Designing an antibody Fv against an archaeal helix-turn-helix protein

The surface this antibody covers is mostly helical and rich in lysine, with a few leucines and a tyrosine among the charges. It belongs to an HTH iclR-type domain-containing protein from a Candidatus Aenigmatarchaeota archaeon, and the sequence shown may be a single domain of it. All structures and outcomes here come from computer prediction, and none was measured in a laboratory.

Target sequence: MDKKGHYRKTIKNVMQILSLLKKYDKTGELLTVSKISKLTGLHKWTVSRTLDLHMQSFVEITIPDGFEDVGLNIKFVRLRNPDITKEQVLRLLKLRTLTF

Starting Fv: VH: QVQLQQSGTELKKPGASVKISCKATGYTFTDYFMEWIKQRPGHGLEWIGEINPRNGKANYNENFKGKATFTANTSSNTVYMQLSSLTSEDSAVYYCARDDVGFFFAYWGQGTLVTVSA VL: DIVMTQSQKFMSTSVGDRVSVTCKASQNIMDDLAWYQEKPGQSPKTLIYSASTRFSGVPDRFTGSASGTDFTLTITNVQSEDLAEYFCQQANSYPYTFGGGTKLEIK

The two are predicted to dock like this:
Amino acid sequence: MDKKGHYRKTIKNVMQILSLLKKYDKTGELLTVSKISKLTGLHKWTVSRTLDLHMQSFVEITIPDGFEDVGLNIKFVRLRNPDITKEQVLRLLKLRTLTF
Amino acid sequence: QVQLQQSGTELKKPGASVKISCKATGYTFTDYFMEWIKQRPGHGLEWIGEINPRNGKANYNENFKGKATFTANTSSNTVYMQLSSLTSEDSAVYYCARDDVGFFFAYWGQGTLVTVSA
Amino acid sequence: DIVMTQSQKFMSTSVGDRVSVTCKASQNIMDDLAWYQEKPGQSPKTLIYSASTRFSGVPDRFTGSASGTDFTLTITNVQSEDLAEYFCQQANSYPYTFGGGTKLEIK
């Protein structure tokens, strides 16, 4: 897969995760990395990398108190601004690509 | 096998209400939203709204607020749609469908015909 | 609301032909578009999602493509069982909206 193909795949992964976060926010349910992986069909590592590398400016990842102490890596994901649009996210992704 | 089984045909008078069921089998019921879609002859398809069966909360198309109400029963893996104050405009086939990632409706129920006639 | 327009309500073709069903979005929806097939007496079934990704079990003679806000479902080597109505649907923004449908007839 060439560089344009990797960029398009990254945008698709971001948009899939974004769509889930927006949908579940409308009904007040927080998503875990594991549930995002299950629903998208993306491997957990792909979900985690996508969140960390491409979505950190508009998502928040939290680990509930007490789960860290028992070795459970349960990460909840939410949008910092639930009203962010897919167009706004696309512009943020393109801006990062052009800067780097 | 994912299957969505809807309740049977309804014949109603104007002003009545109707409650349509959609029983889900073959997957974890609470993991996926359930969508409702209206199909009138000659008018195509119209999205009514969706329900999150895990917490029972719904998101309605503005055009159906006050008309449609969704509920879910996790004990029976069944979602319901109630239509109130029926008019001839409500005569249609109604589908439930499971929403999958990408917001496409991967699995559809068989449809429930509702006919509203004086 | 995003309007999805399928300008051709009816299309007629023959077995073995190539046919294209078109759908236009009233604004940019990226690739957030699905295609459904509704055969007579059956409920809709998913053919394509994300504009160009075939759903599981869909023959490769069905392909989806996009150019800007114009979306195309192409059926090659049309078979008699392709007699159906075809709908596009956008999932970019609430409320989700559908095209008016295109009925494909086989001569």

Numbering runs sequentially along each chain rather than following an antibody scheme. Binder residues are marked VH or VL, and all others belong to the target. At the start, VH E35, VH E50 and VH D99 form salt bridges with target K23, and VL Y96 hydrogen-bonds to it. Each design is made from the running best and compared with it.

What happens with VH D99E and VH F103Y, both in CDR-H3? The design ranks far worse. VH D99 pairs with target K23, and VH F103 rests against S19 and K23. The substitutions lengthen the acid and add a hydroxyl to the ring, which may crowd this spot, but no reliable pose emerges to show it.

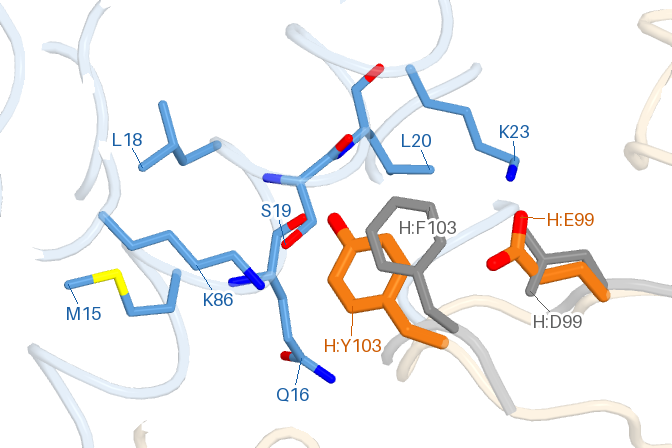
VH D99E and VH F103Y laid onto the earlier pose near target S19, L20 and K23, with old side chains gray, new ones orange and target residues blue. Only one of the repeated predictions is pictured each time, with dashes for its possible hydrogen bonds; a bond that most other predictions lack is treated as absent in the text.

How does the Fv fare with VH Y32T in CDR-H1 and VL Y94F in CDR-L3? This pair is expected to hurt greatly. The original tyrosines lie against target L39 and K26, respectively. One loses its ring and the other its hydroxyl, and with the binder's placement now uncertain, neither loss can be singled out.

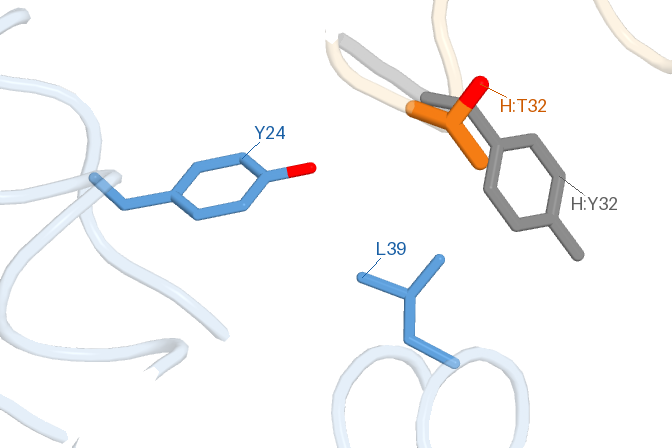
VH Y32T beside target Y24 and L39.

What about VH R54F and VH N55Y in CDR-H2, together with VL Y96V in CDR-L3? By the score, the result is far inferior. The old side chains supply a salt bridge to target E29, a hydrogen bond to the T27 backbone and a hydrogen bond to K23. The more hydrophobic replacements seem poorly suited to these polar jobs, though the pose is too uncertain to check.

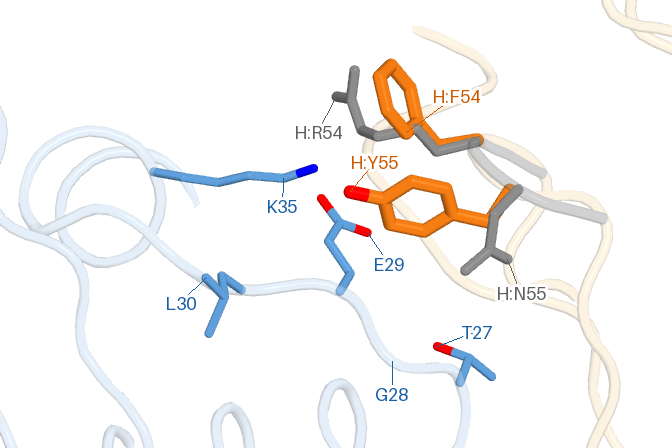
VH R54F and VH N55Y near target T27, E29 and K35.

What does VL D32L do in CDR-L1? It ranks far worse. The aspartate forms a salt bridge with target K86, which leucine cannot do, and the model no longer settles on a pose. That charge pair probably helps anchor the light chain.

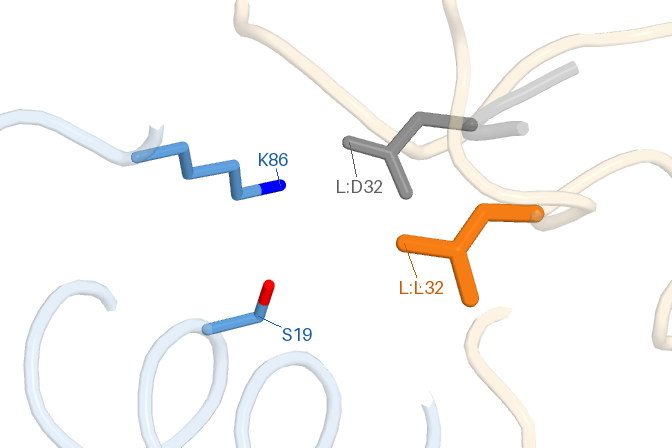
VL D32L with target S19 and K86.

And VL Y94L, in CDR-L3? This substitution is expected to hurt. Tyrosine lies along target K26, offering both a flat face and a polar tip. Leucine has neither, and the predicted docking becomes unreliable.

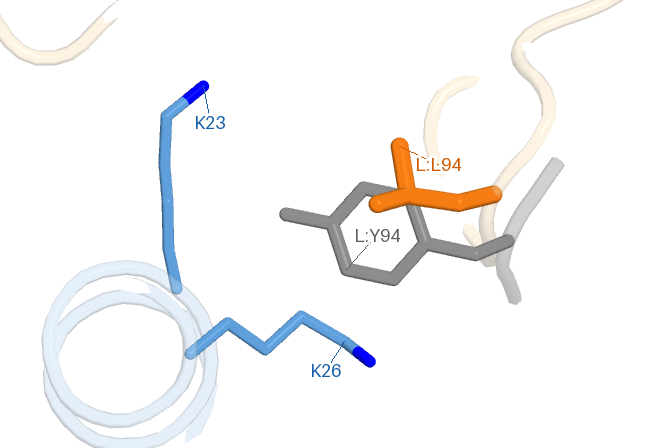
VL Y94L with target K23 and K26.

What follows from VH G102I in CDR-H3 plus VL F55Y in CDR-L2? The design ranks better, and both substitutions enter the running best. Glycine has no stable contact, whereas isoleucine reaches target Q16 and T40. Next door, VH V101 trades L39 and T40 for S19 and K23, and VH F103 leaves S19. VL position 55 makes no lasting contact either way, so the added packing in CDR-H3 is the likelier cause, although it is not tested alone.

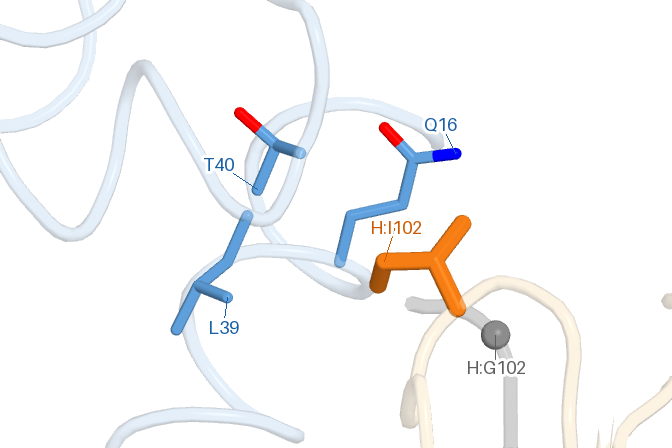
VH G102I among target Q16, L39 and T40.

How does VH I102L compare, at that same CDR-H3 position? It ranks about level, and isoleucine stays. Leucine keeps target T40, gives up Q16 and makes a backbone-to-backbone hydrogen bond with L39. Elsewhere, VL D31 gains a salt bridge to K12 while VH D31 loses its backbone hydrogen bond to Y24. The gains and losses appear to cancel.

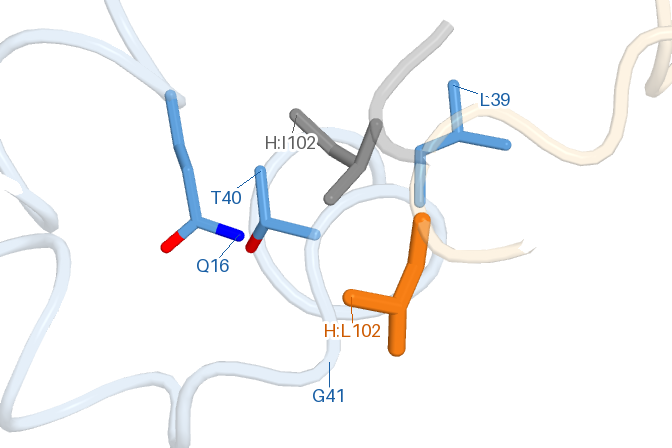
VH I102L near target Q16, L39 and T40.

What is the effect of VH F33E in CDR-H1? The design is inferior by the score. Phenylalanine sits against target K23, Y24 and T27. With glutamate the Fv docks differently, and this residue instead meets K4, T99 and the backbone of F100. The original site seems to need a nonpolar surface here, despite the nearby lysine.

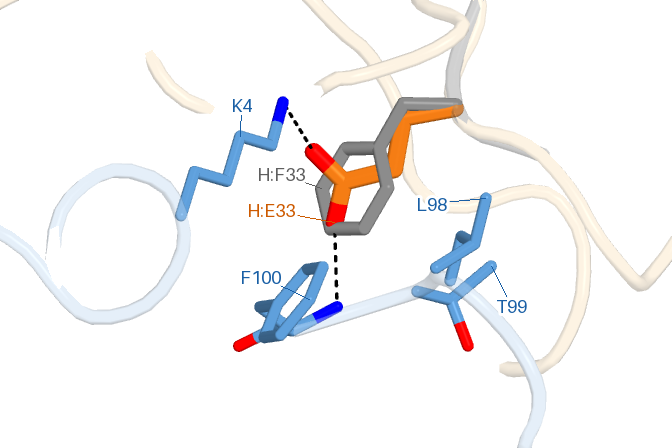
VH F33E near target K4, T99 and F100, with the old binder laid onto the new pose.

How do VH N52V and VH N55K fare in CDR-H2? Together they rank far worse. VH N52 hydrogen-bonds to target T27 and E29, and VH N55 to the T27 backbone. Valine retains only the packing on T27, and lysine merely grazes it. New contacts from VH D31 to K35 and from VH K57 to the K26 backbone apparently cannot replace the lost bonds.

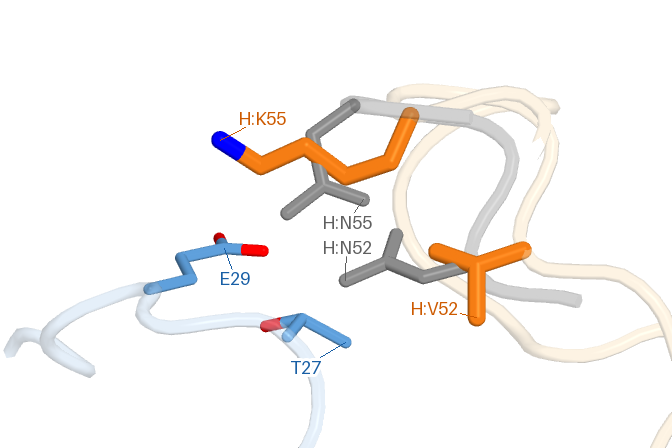
VH N52V and VH N55K beside target T27 and E29.

What about VH F33M in CDR-H1? It is expected to help, and it joins the running best. Methionine touches the same target K23, Y24 and T27 as phenylalanine. Its flexible, nonpolar chain may settle more easily, but the contacts themselves do not explain the gain.

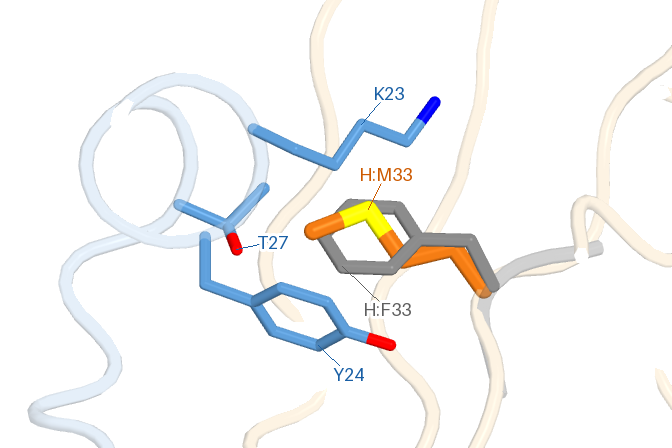
VH F33M against target K23, Y24 and T27.

What comes of combining VH K57H, VH F103I and VL Y94P? The combination is far inferior by the score. Beforehand, VH K57 in CDR-H2 leans on target T27, VH F103 in CDR-H3 just brushes L39, and VL Y94 in CDR-L3 covers K26. Proline could distort its loop, but without a dependable pose the cause stays open.

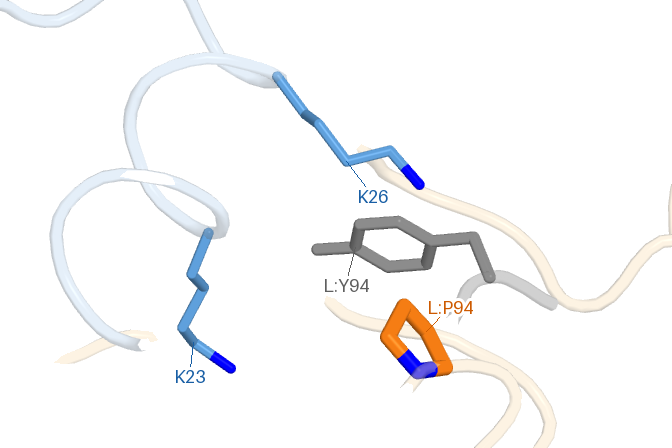
VL Y94P near target K23 and K26.

How does VH V101R do in CDR-H3? It ranks worse. Valine nestles against target S19, L20 and K23. Arginine leaves all three, touching T40 and forming a backbone hydrogen bond with L39, while VH D31 loses its bond to Y24. A long, positive side chain is probably a poor match for a small hydrophobic site beside a lysine.

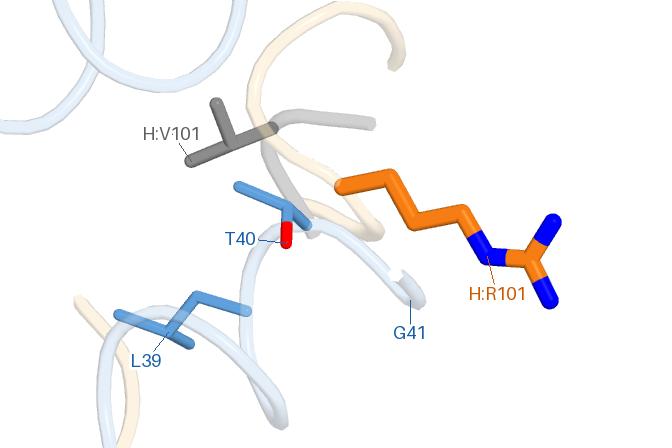
VH V101R near target L39, T40 and G41, with the old binder laid onto the new pose.

What if VH M33F in CDR-H1 accompanies VH V101L in CDR-H3? This is expected to hurt badly. The old residues both touch target K23, with VH V101 also on S19 and L20, and the new pair yields no trustworthy pose. The design that already had phenylalanine and differed only by its valine did dock, so suspicion falls on leucine, whose extra length may not fit.

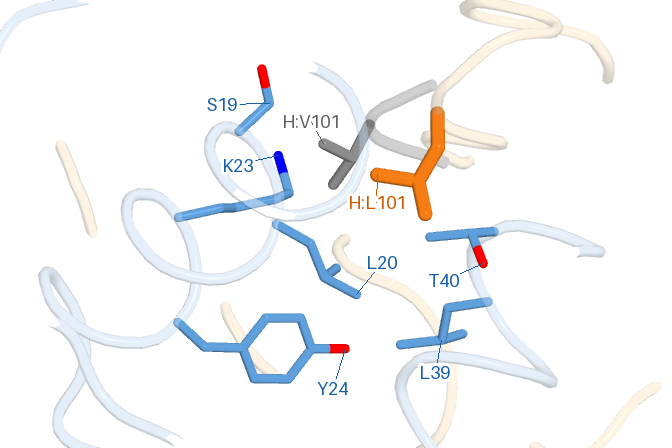
VH V101L among target S19, L20, K23 and L39.

What does VL Y94E do in CDR-L3? The ranking is essentially unchanged, and tyrosine is kept. Glutamate still lies against target K26, and VH D31 adds packing on K38. Since leucine fares worse here, a polar end may matter more than a ring.

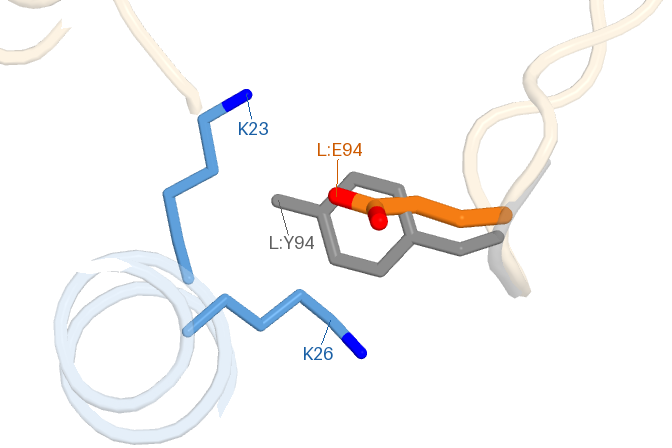
VL Y94E with target K23 and K26.

And VL Y94E combined with VH V101T in CDR-H3? This design is inferior by the score. The glutamate now forms a salt bridge with target K26, but threonine keeps only L20 of valine's three partners, and the VH D31 bond to Y24 disappears. As VL Y94E alone is neutral, the likely cost is exchanging one of valine's methyl groups for a hydroxyl.

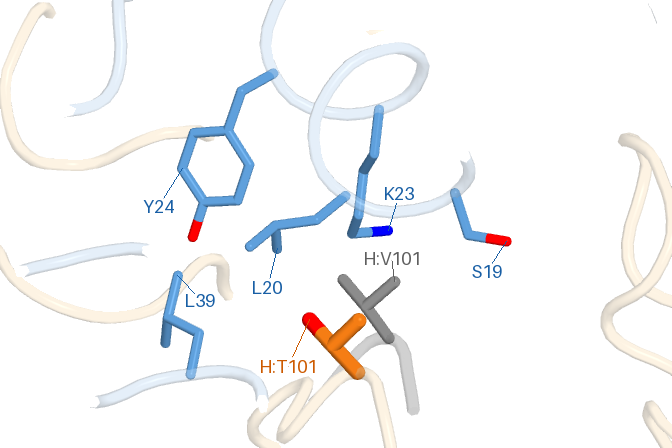
VH V101T near target S19, L20 and K23.

What results from VH M33F, VH R54G and VH F104R, one in each heavy-chain CDR? The design ranks better, and all three pass into the running best. Phenylalanine keeps the contacts with target K23, Y24 and T27. Glycine gives up a salt bridge to E29 but removes a positive charge near K35, which now pairs with VH D31, while VH T28 gains a hydrogen bond to K38. VH position 104, previously out of contact, puts a like charge near K23. Relief around K35 is a plausible explanation, but no single substitution can be credited.

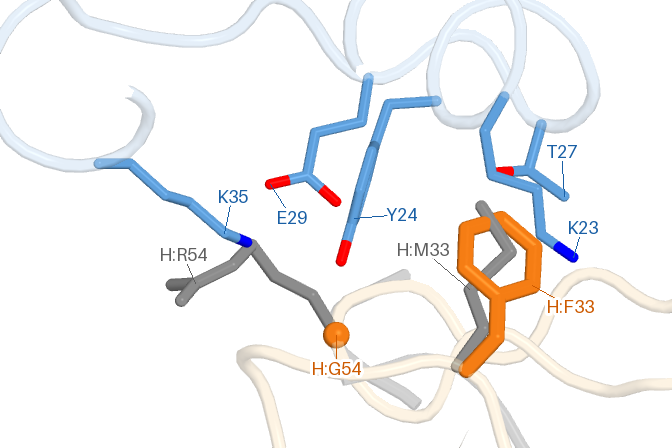
VH M33F and VH R54G with target K23, Y24, T27, E29 and K35.

How does VH V101N fare in CDR-H3? It ranks far worse. Asparagine keeps target L20 and hydrogen-bonds to the L39 backbone, but loses S19 and K23. The VH T28 bond to K38 and the VH D31 packing on K35 also go. A polar amide seems unable to stand in for valine's compact hydrophobic shape.

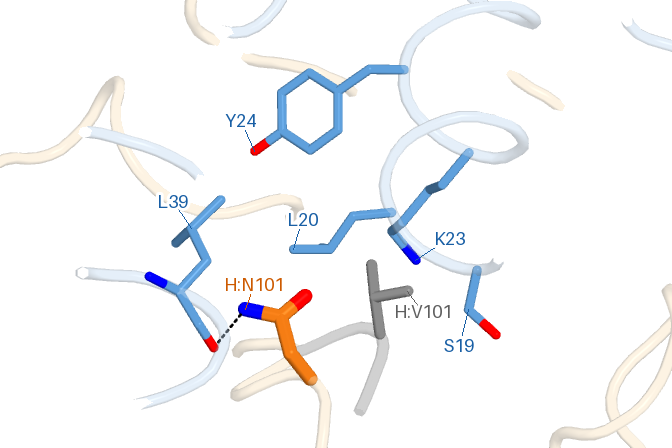
VH V101N near target S19, L20, K23 and L39.

The best design overall carries VH R54G, VH G102I, VH F104R and VL F55Y, with VH position 33 back at phenylalanine. It ranks far better than the start, and its interface is predicted with confidence.

Final Fv: VH: QVQLQQSGTELKKPGASVKISCKATGYTFTDYFMEWIKQRPGHGLEWIGEINPGNGKANYNENFKGKATFTANTSSNTVYMQLSSLTSEDSAVYYCARDDVIFRFAYWGQGTLVTVSA VL: DIVMTQSQKFMSTSVGDRVSVTCKASQNIMDDLAWYQEKPGQSPKTLIYSASTRYSGVPDRFTGSASGTDFTLTITNVQSEDLAEYFCQQANSYPYTFGGGTKLEIK

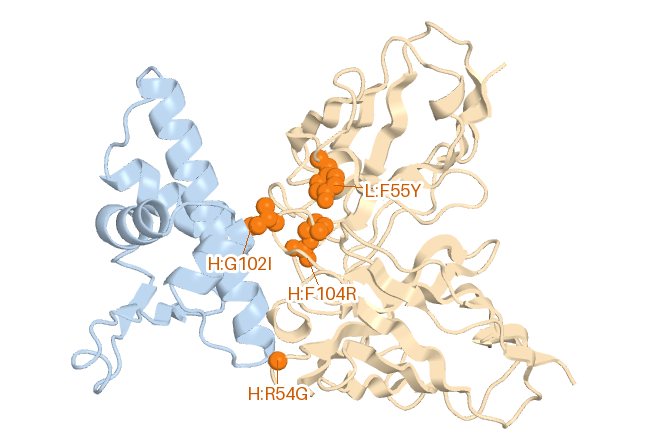
The final complex, with the target pale blue, the binder pale orange and side chains that differ from the start as orange spheres.

The predictions favor a binder that meets this target's lysines with acidic or polar groups. VH E35, VH E50, VH D99 and VL Y96 surround K23, VH D31 pairs with K35 and K38, and VL D31 and VL D32 pair with K86. Beside K26, VL position 94 accepts tyrosine or glutamate. The designs that rank best also retain VH N52 and VH N55 for hydrogen bonds around T27 and E29.

Between these polar anchors, the predictions favor well-fitted nonpolar side chains: valine at VH 101 against L20, methionine or phenylalanine at VH 33 against Y24, and isoleucine or leucine at VH 102, with the ring of VH Y32 kept on L39. They argue against a larger or more polar residue at VH 101, an acid at VH 33, and leucine at VL 32 or VL 94. Positive charge near K35 may also be worth avoiding, although the arginine near K23 shows that a like charge can be tolerated.